# Shaping a nanobody against a DUF86 protein

An aspartate sits on one of the target's helices, offering hydrogen bonds beside a patch of hydrophobic side chains. What should a binder bring to such a place? Our target is a DUF86 domain-containing protein from the Patescibacteria group, and our binder is a nanobody.

Target sequence: MKKDVFVFFEHILDSIEKVEQYLAGKKKDEFVSSDILQDALVRRLEIIGEATRNIPESARIRYPNVPWQDISDMRNKLIHEYFIVDLDVVWNVIETDLPVLKRQILEILRAERTT

Starting binder: QVQLVESGGGLVQAGGSLRLSCVVSGSDFDYLYAGWYRQAPGKQRELVAAIIGLFATIYVDSVKGRFTISKDNAKKTVYLQMNSLKPEDTADYFCNLKKSRWSEEGVWGQGTQVTVSS

A model of the two together, with the target as the first chain:
Amino acid sequence: MKKDVFVFFEHILDSIEKVEQYLAGKKKDEFVSSDILQDALVRRLEIIGEATRNIPESARIRYPNVPWQDISDMRNKLIHEYFIVDLDVVWNVIETDLPVLKRQILEILRAERTT
Amino acid sequence: QVQLVESGGGLVQAGGSLRLSCVVSGSDFDYLYAGWYRQAPGKQRELVAAIIGLFATIYVDSVKGRFTISKDNAKKTVYLQMNSLKPEDTADYFCNLKKSRWSEEGVWGQGTQVTVSS
């Protein structure tokens, strides 16, 4: 895999790790009551989606188990009409989808390093 | 108001395949959870497979590697691809949609019957 493609995988991983750092020790109630936390987390999810859009087809074909389209479309699911953020969706993505994605990204990075 | 219509059930020989469809209609309902459940006669309804986030999925052990849940957002349809069917997969299969996995109630379809003959 070309070195420049690793940058996008590293951006995804960094954003997942930032989400984990921002939420360390916090519960959903704290997330719902903090505009600053909400803005930071939504921005990180948008970065993940954008980085995924830049991953070339050749890399996507190598790892077909990754849900490339769903990750790329993440932004469209987070924001409703009038640019209102759906906090339940944001929280659900962080709690359920990001752990899965993190494992997949780490496996990709490990596999490419050993070849 | 949201309506779910399941289809794709039927009679199939053991080892065969079926694809169930759950079509969502009449809806402003935004859902992150889509589950396929089944209920055999005289038994409680049990989860088979679910999409629990934008892409995270879960499966019960008895169907792992044989069944695949998926969705098509453009068609507002949730699928259950069932391969290597066994007689013990015989049941009514129901689709359930919820806003999230933690929501108390969701919308259920009427079910579609799957019968696997030996």
């Amino acid at each position: 895999m070309k070195k420049d493609v690793f940058v996008f995988f590293e951006h995804i991983l960094d954003s997942i790790e930032k989400v984990e750092q921002y939420l360390a020790g916090k519960k959903k109630d704290e997330f719902v009551s903090s505009d600053i936390l909400q803005d930071a987390l939504v921005r990180r999810l948008e970065i993940i989606g954008e980085a995924t859009r830049n991953i070339p087809e050749s890399a996507r074909i190598r790892y077909p188990n990754v849900p490339w389209q769903d990750i790329s479309d993440m932004r469209n699911k987070l924001i409703h009409e009038y640019f209102i953020v759906d906090l339940d969706v944001v929280w659900n993505v962080i709690e359920t989808d990001l752990p899965v994605l993190k494992r997949q990204i780490l496996e990709i990075l490990r596999a490419e390093r050993t070849t | 108001q949201v309506q779910l219509v399941e289809s794709g059930g039927g009679l199939v020989q053991a080892g065969g395949s079926l694809r169930l469809s759950c079509v969502v209609s009449g809806s402003d309902f935004d859902y992150l959870y889509a589950g396929w459940y089944r209920q055999a006669p005289g038994k409680q309804r049990e989860l088979v497979a679910a999409i629990i986030g934008l892409f995270a999925t879960i499966y019960v052990d008895s169907v792992k590697g044989r069944f695949t849940i998926s969705k098509d957002n453009a068609k507002k349809t949730v699928y259950l691809q069932m391969n290597s069917l066994k007689p013990e997969d015989t049941a009514d299969y129901f689709c359930n949609l919820k806003k999230s996995r933690w929501s108390e109630e969701g919308v259920w379809g009427q079910g579609t019957q799957v019968t696997v003959s030996s």

Every structure and outcome here is computed, and nothing is measured. Numbering is sequential along each chain, without an antibody numbering scheme. The aspartate is the target's Asp97, which faces the binder's CDR2 loop. Changes are always to the binder, and the partners they touch are always target residues. Each round modifies the running best, initially the starting binder, and is judged against it.

## Round 1: Phe55Gln + Arg101Pro

Phe55 in CDR2 lies against Pro67, Asp70, Ile71, Asp97 and Leu101, with a backbone hydrogen bond to Asp97. Arg101 in CDR3 grazes Asn92 and Thr96. Suppose both changes are made. Does predicted binding drop?

Prediction: Yes, sharply, and no reliable pose emerges. Glutamine probably suits this hydrophobic patch poorly, though proline may share the blame.

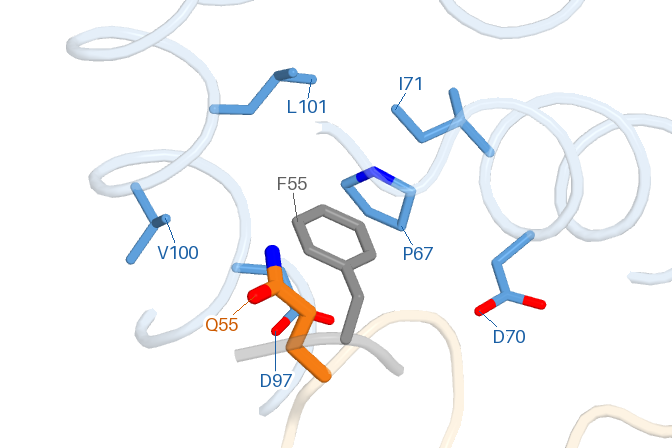
Phe55Gln near the target's Pro67, Ile71, Asp97 and Leu101, with the old side chain gray, the new one orange and target residues blue. In every panel, a dashed line is a polar contact in that particular model; the text goes by what most predictions agree on, which may be fewer bonds.

## Round 2: Ala34Lys + Lys99Arg

Neither Ala34 in CDR1 nor Lys99 in CDR3 keeps a steady contact. Can you tell whether these changes affect binding?

Prediction: They seem to, with a large improvement. Arg99 forms a salt bridge with Asp86, while Lys34 finds no partner. Elsewhere, Tyr31 gains Val89, Ile52 gains a backbone hydrogen bond to Asn92 and Phe55 gains Val100, though some packing is lost. The charge pairing plausibly helps, but neither change is isolated. This becomes the running best.

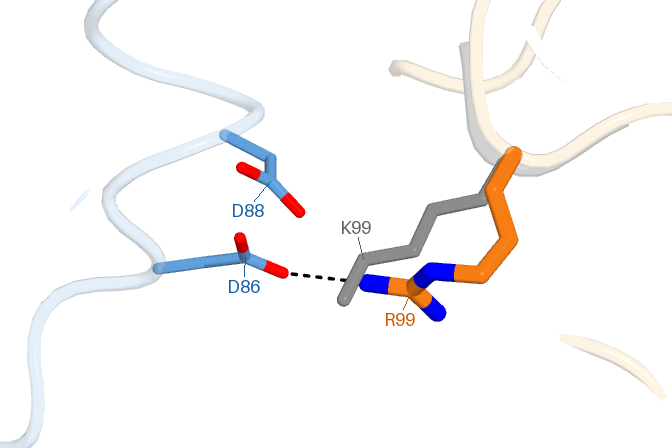
Lys99Arg beside the target's Asp86 and Asp88.

## Round 3: Gly53Lys + Leu54Ile

In CDR2, Gly53 skims Asn92, Thr96 and Asp97. Leu54 rests on Met74 and Val93, its backbone bonded to Asp97. Is this pair a help or a liability?

Prediction: A severe liability, leaving no dependable pose. Lysine may not fit where glycine does, and isoleucine's branching could disturb the loop.

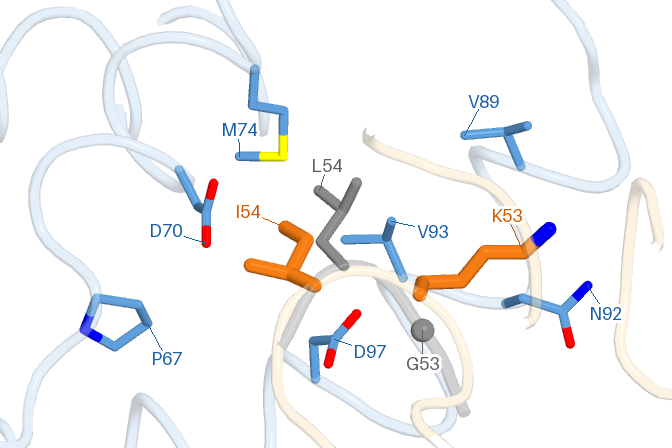
Gly53Lys + Leu54Ile near the target's Met74, Asn92, Val93 and Asp97.

## Round 4: Gly53Leu + Ala56Lys

Gly53 only brushes the helix, while Ala56 in CDR2 nestles against Thr96 and Asp97, with a backbone bond to the latter. Do these changes make a weaker binder?

Prediction: Yes, far weaker, with no convincing placement. Lysine might seem a natural partner for Asp97, but space here probably matters more than charge.

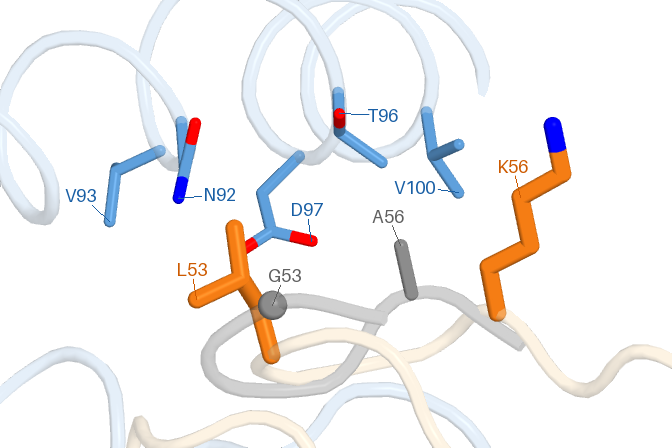
Gly53Leu + Ala56Lys facing the target's Asn92, Thr96 and Asp97.

## Round 5: Ile52Thr + Arg101Pro

Ile52 in CDR2 leans on Thr96 and makes a backbone bond to Asn92. Arg101 currently has no steady partner. How does this pair look for binding?

Prediction: Poor, as binding deteriorates. Thr52 keeps the backbone bond and trades packing on Thr96 for a hydrogen bond, while Pro101 touches Asn92. Isoleucine's fit may be worth more than the polar bond, or proline may constrain CDR3.

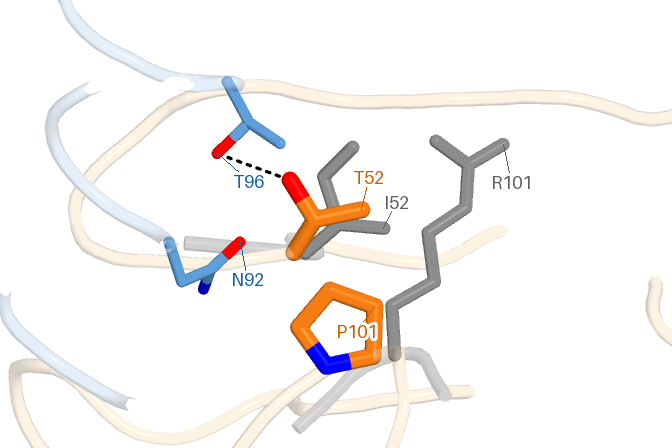
Ile52Thr + Arg101Pro with the target's Asn92 and Thr96.

## Round 6: Ile58Glu + Gly106Ser

Ile58 in CDR2 and Gly106 in CDR3 both lack steady contacts. Assume both are replaced. Does predicted binding fall?

Prediction: No, it rises. Neither new residue engages the target, although Leu54 regains a contact with Lys77 lost in round 2. The contacts do little to explain the gain. Both changes join the running best.

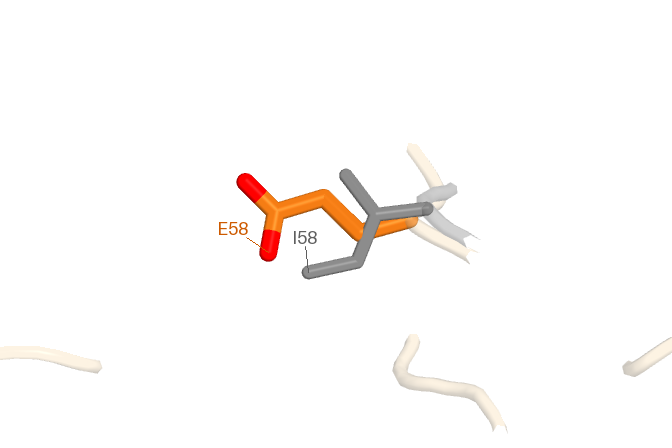
Ile58Glu, with no target residue close enough to draw.

## Round 7: Arg99Lys + Trp102Tyr

Arg99 pairs with Asp86, and Trp102 in CDR3 covers Asp88, Trp91 and Asn92. Would you say these changes affect binding?

Prediction: They don't appear to, and the running best stands. Lys99 holds the salt bridge, while Tyr102 swaps the packing for a hydrogen bond to Glu95. Either positive residue apparently serves here, so round 2's gain may not be arginine's alone.

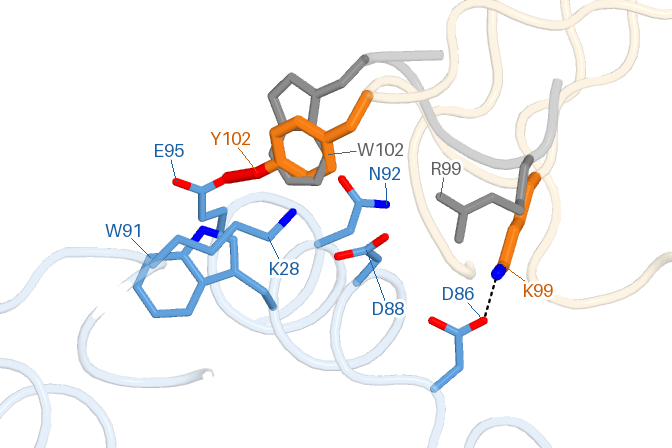
Arg99Lys + Trp102Tyr near the target's Asp86, Trp91 and Glu95.

## Round 8: Tyr31Trp + Leu54His

Tyr31 in CDR1 touches Val89. Leu54 lies against Met74, Lys77 and Val93, its backbone bonded to Asp97. Is this pair an improvement or a liability?

Prediction: A liability. Trp31 spreads over Met74, Lys77, Val89 and Val93. His54 keeps the Asp97 bond but moves to Asp70, hydrogen-bonding to its backbone. Tryptophan apparently takes over leucine's surface without replacing it well.

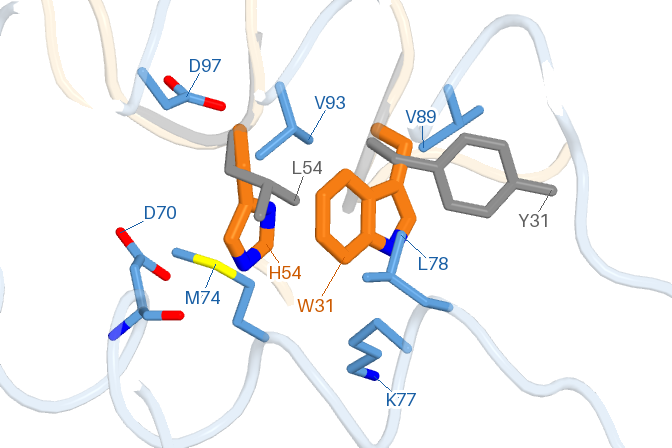
Tyr31Trp + Leu54His around the target's Asp70, Met74, Val89 and Val93.

## Round 9: Phe55Arg + Arg99Tyr

Phe55 sits among Pro67, Ile71, Asp97, Val100 and Leu101, and Arg99 bridges to Asp86. Do these changes weaken the binder?

Prediction: Yes, greatly, and no trustworthy pose is found. Arginine would bring charge into a hydrophobic patch and tyrosine cannot form the salt bridge, so either could be responsible.

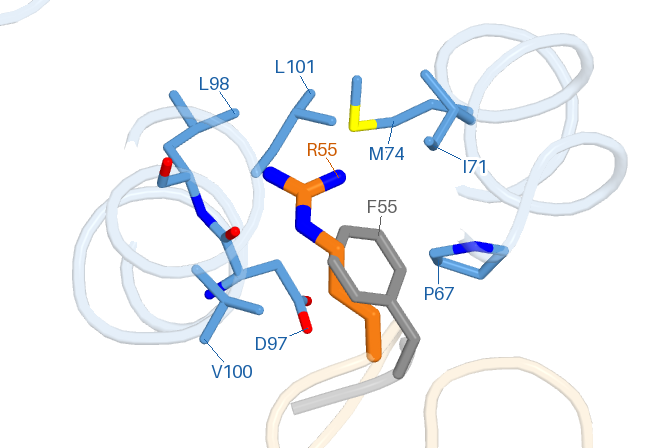
Phe55Arg laid onto the earlier design's pose, near the target's Pro67, Ile71, Val100 and Leu101.

## Round 10: Ile52Tyr + Ala56Asn

Both old residues press on Thr96, with backbone bonds from Ile52 to Asn92 and from Ala56 to Asp97. How do the replacements look?

Prediction: Very poor. Both backbone bonds go, Tyr52 rests on Asn92, and Asn56 scarcely reaches the helix. The binder's Asp30 also nears the like-charged Asp73. The extra bulk probably pushes CDR2 out of position.

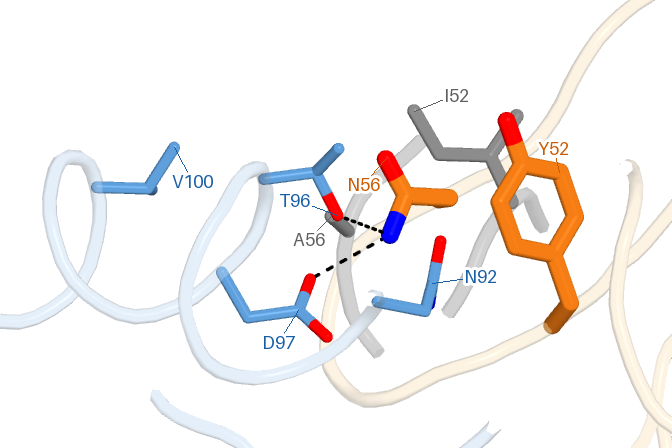
Ile52Tyr + Ala56Asn opposite the target's Asn92, Thr96 and Asp97.

## Round 11: Leu54Pro + Phe55Ile

Leu54 covers Met74, Lys77 and Val93, and Phe55 fills the patch around Ile71. Both backbones bond to Asp97. Suppose we make these changes. Does predicted binding drop?

Prediction: Yes, it drops. Ile55 keeps phenylalanine's partners, but Pro54 touches just Val93 and Asp97, and Ala56 loses Thr96. Proline has no backbone NH to donate, and its lost bond to Asp97 is a likely cost.

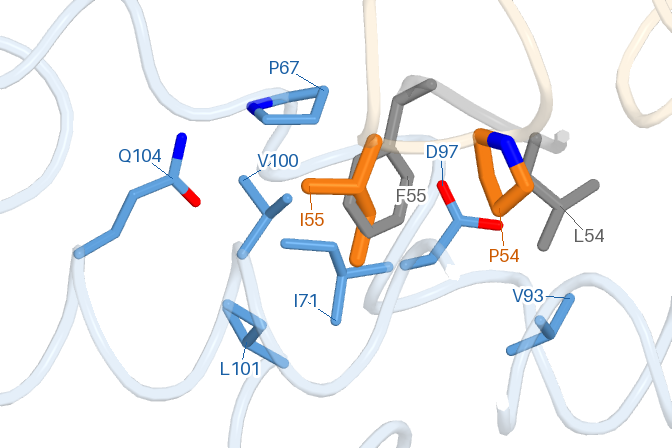
Leu54Pro + Phe55Ile near the target's Ile71, Val93, Asp97 and Leu101.

## Round 12: Asp30Trp + Trp102Asn

Asp30 in CDR1 grazes Lys77, while Trp102 lies over Asp88, Trp91 and Asn92. Can you tell whether this pair affects binding?

Prediction: It doesn't seem to, so neither change is kept. Trp30 settles on Met74, Lys77 and Leu78, while Asn102 has no steady partner. The effects may cancel, or both may be small.

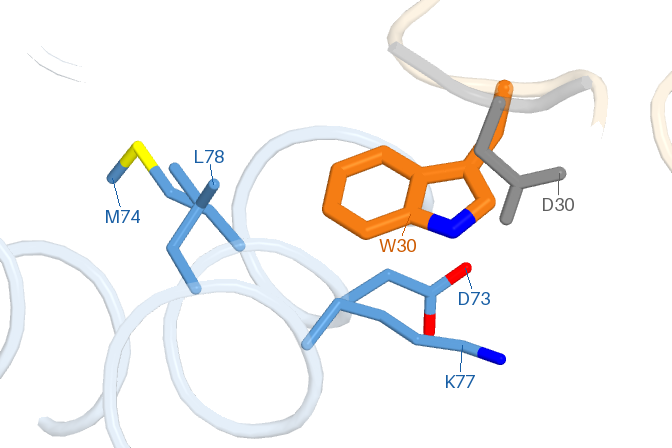
Asp30Trp beside the target's Met74, Lys77 and Leu78.

## Round 13: Tyr31Phe + Ile52Leu

Tyr31 meets Val89, and Ile52 meets Thr96, with its backbone bond to Asn92. Do these conservative changes help or hurt?

Prediction: They hurt. Leu52 keeps the same partners, and Phe31 reaches Lys77, Leu78, Val89 and Val93, while Leu54 loses Lys77 and Val93. As in round 8, position 31 may be competing for the surface that position 54 uses.

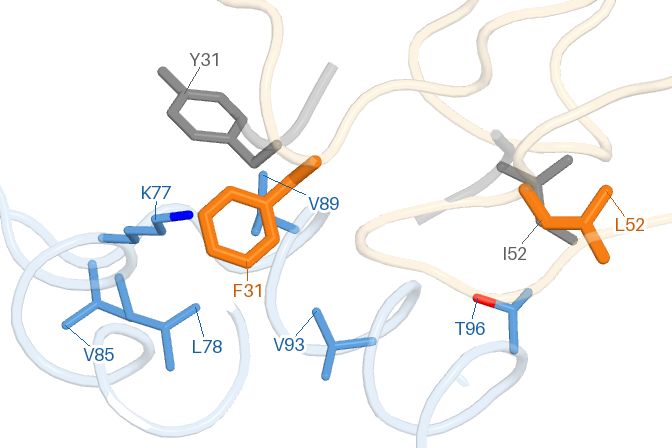
Tyr31Phe + Ile52Leu near the target's Lys77, Val89, Val93 and Thr96.

## Round 14: Arg101Tyr + Trp102Gln

Arg101 now packs against and hydrogen-bonds to Asn92, and forms a salt bridge with Glu95. Trp102 covers Asp88, Trp91 and Asn92. Does replacing both make a weaker binder?

Prediction: No, binding is about unchanged, and the running best stays. Tyr101 only brushes Asn92, and Gln102 skims Lys28 and Glu95. The lost contacts apparently contribute little.

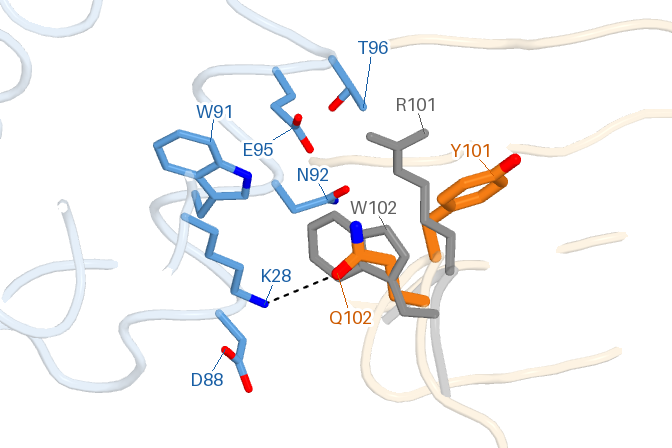
Arg101Tyr + Trp102Gln near the target's Lys28, Trp91, Asn92 and Glu95.

## Round 15: Tyr31Trp + Gly53Tyr

Tyr31 rests on Val89, and Gly53 passes lightly over Asn92, Thr96 and Asp97. How do these larger aromatics look for binding?

Prediction: Very poor, with no credible pose. Trp31 allows a pose in round 8, so crowding at position 53 is the stronger suspect.

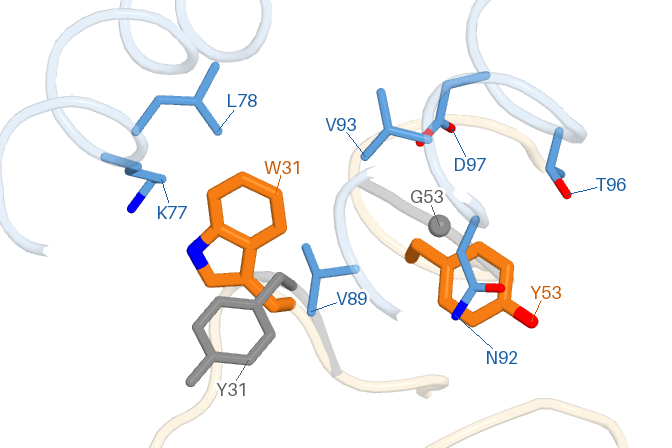
Tyr31Trp + Gly53Tyr facing the target's Val89, Asn92, Thr96 and Asp97.

## Round 16: Arg99Lys + Trp102Thr

Arg99 pairs with Asp86, and Trp102 lies against Asp88, Trp91 and Asn92. Assume both are exchanged. Does predicted binding fall?

Prediction: No, it stays about level, and the running best is retained. Lys99 preserves the salt bridge, while Thr102 makes no lasting contact. The tryptophan again looks dispensable.

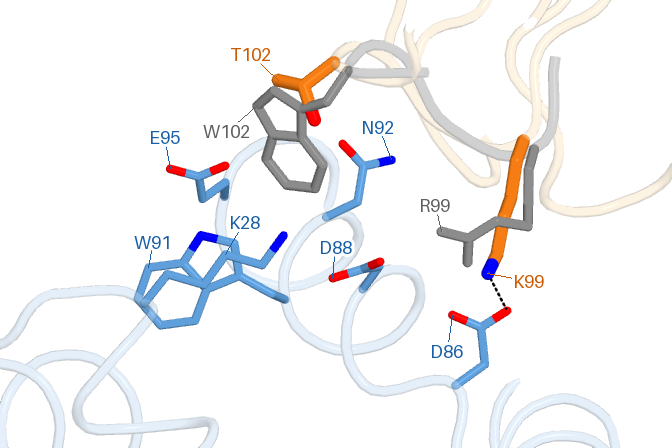
Arg99Lys + Trp102Thr near the target's Asp86, Asp88 and Trp91.

## Round 17: Ile52Trp + Ala56Pro

Ile52 and Ala56 both touch Thr96, their backbones bonded to Asn92 and Asp97 respectively. Would you say these changes affect binding?

Prediction: They seem to, weakening it drastically and leaving no reliable pose. Tryptophan probably crowds the helix, and proline cannot donate a backbone bond to Asp97.

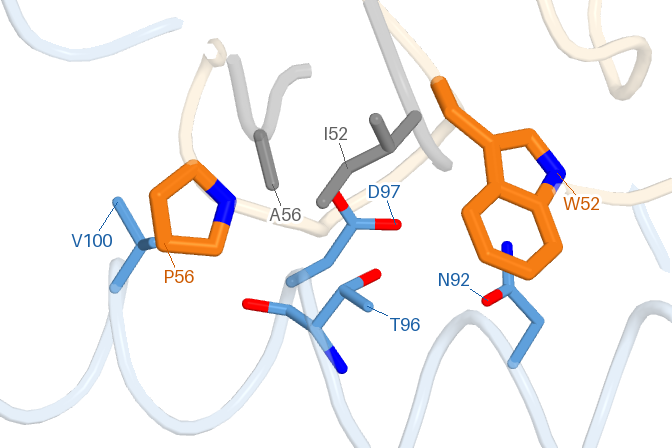
Ile52Trp + Ala56Pro laid onto the earlier design's pose, near the target's Asn92, Thr96 and Asp97.

## What this target wants

The overall best comes from round 6 and carries Ala34Lys + Ile58Glu + Lys99Arg + Gly106Ser. It is predicted to bind far better than the start, with a confidently modelled interface.

Final binder: QVQLVESGGGLVQAGGSLRLSCVVSGSDFDYLYKGWYRQAPGKQRELVAAIIGLFATEYVDSVKGRFTISKDNAKKTVYLQMNSLKPEDTADYFCNLKRSRWSEESVWGQGTQVTVSS

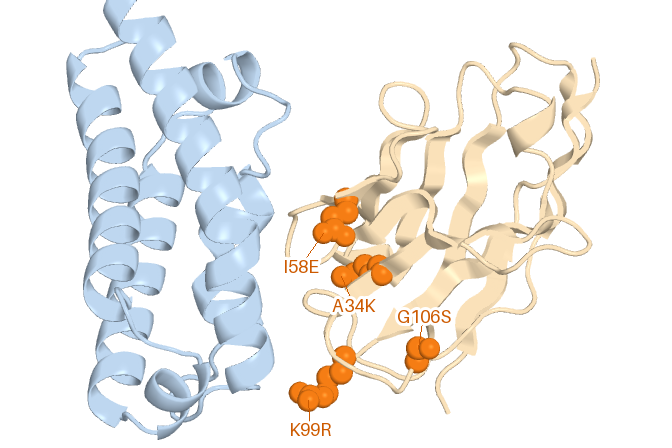
The final complex, with the target pale blue, the binder pale orange and side chains that differ from the start as orange spheres.

Because changes come in pairs, individual preferences remain inferences. The predictions favor an intact CDR2, with the backbone at binder positions 54 to 56 bonding to the target's Asp97. They favor isoleucine at 52 against Thr96, glycine at 53, leucine at 54 over Met74 and Val93, a hydrophobic residue at 55, preferably phenylalanine, and little alanine at 56.

Beyond that loop, they favor keeping Tyr31 on the target's Val89 and a positive charge at 99 for Asp86. The binder's framework Lys71 and Asn73 also engage Asp70, though neither is varied. Positions 101 and 102 look tolerant.

The predictions argue against added bulk at 52, 53 or 56, proline at 54 or 56, polar or charged side chains at 55, and extra packing that displaces Leu54.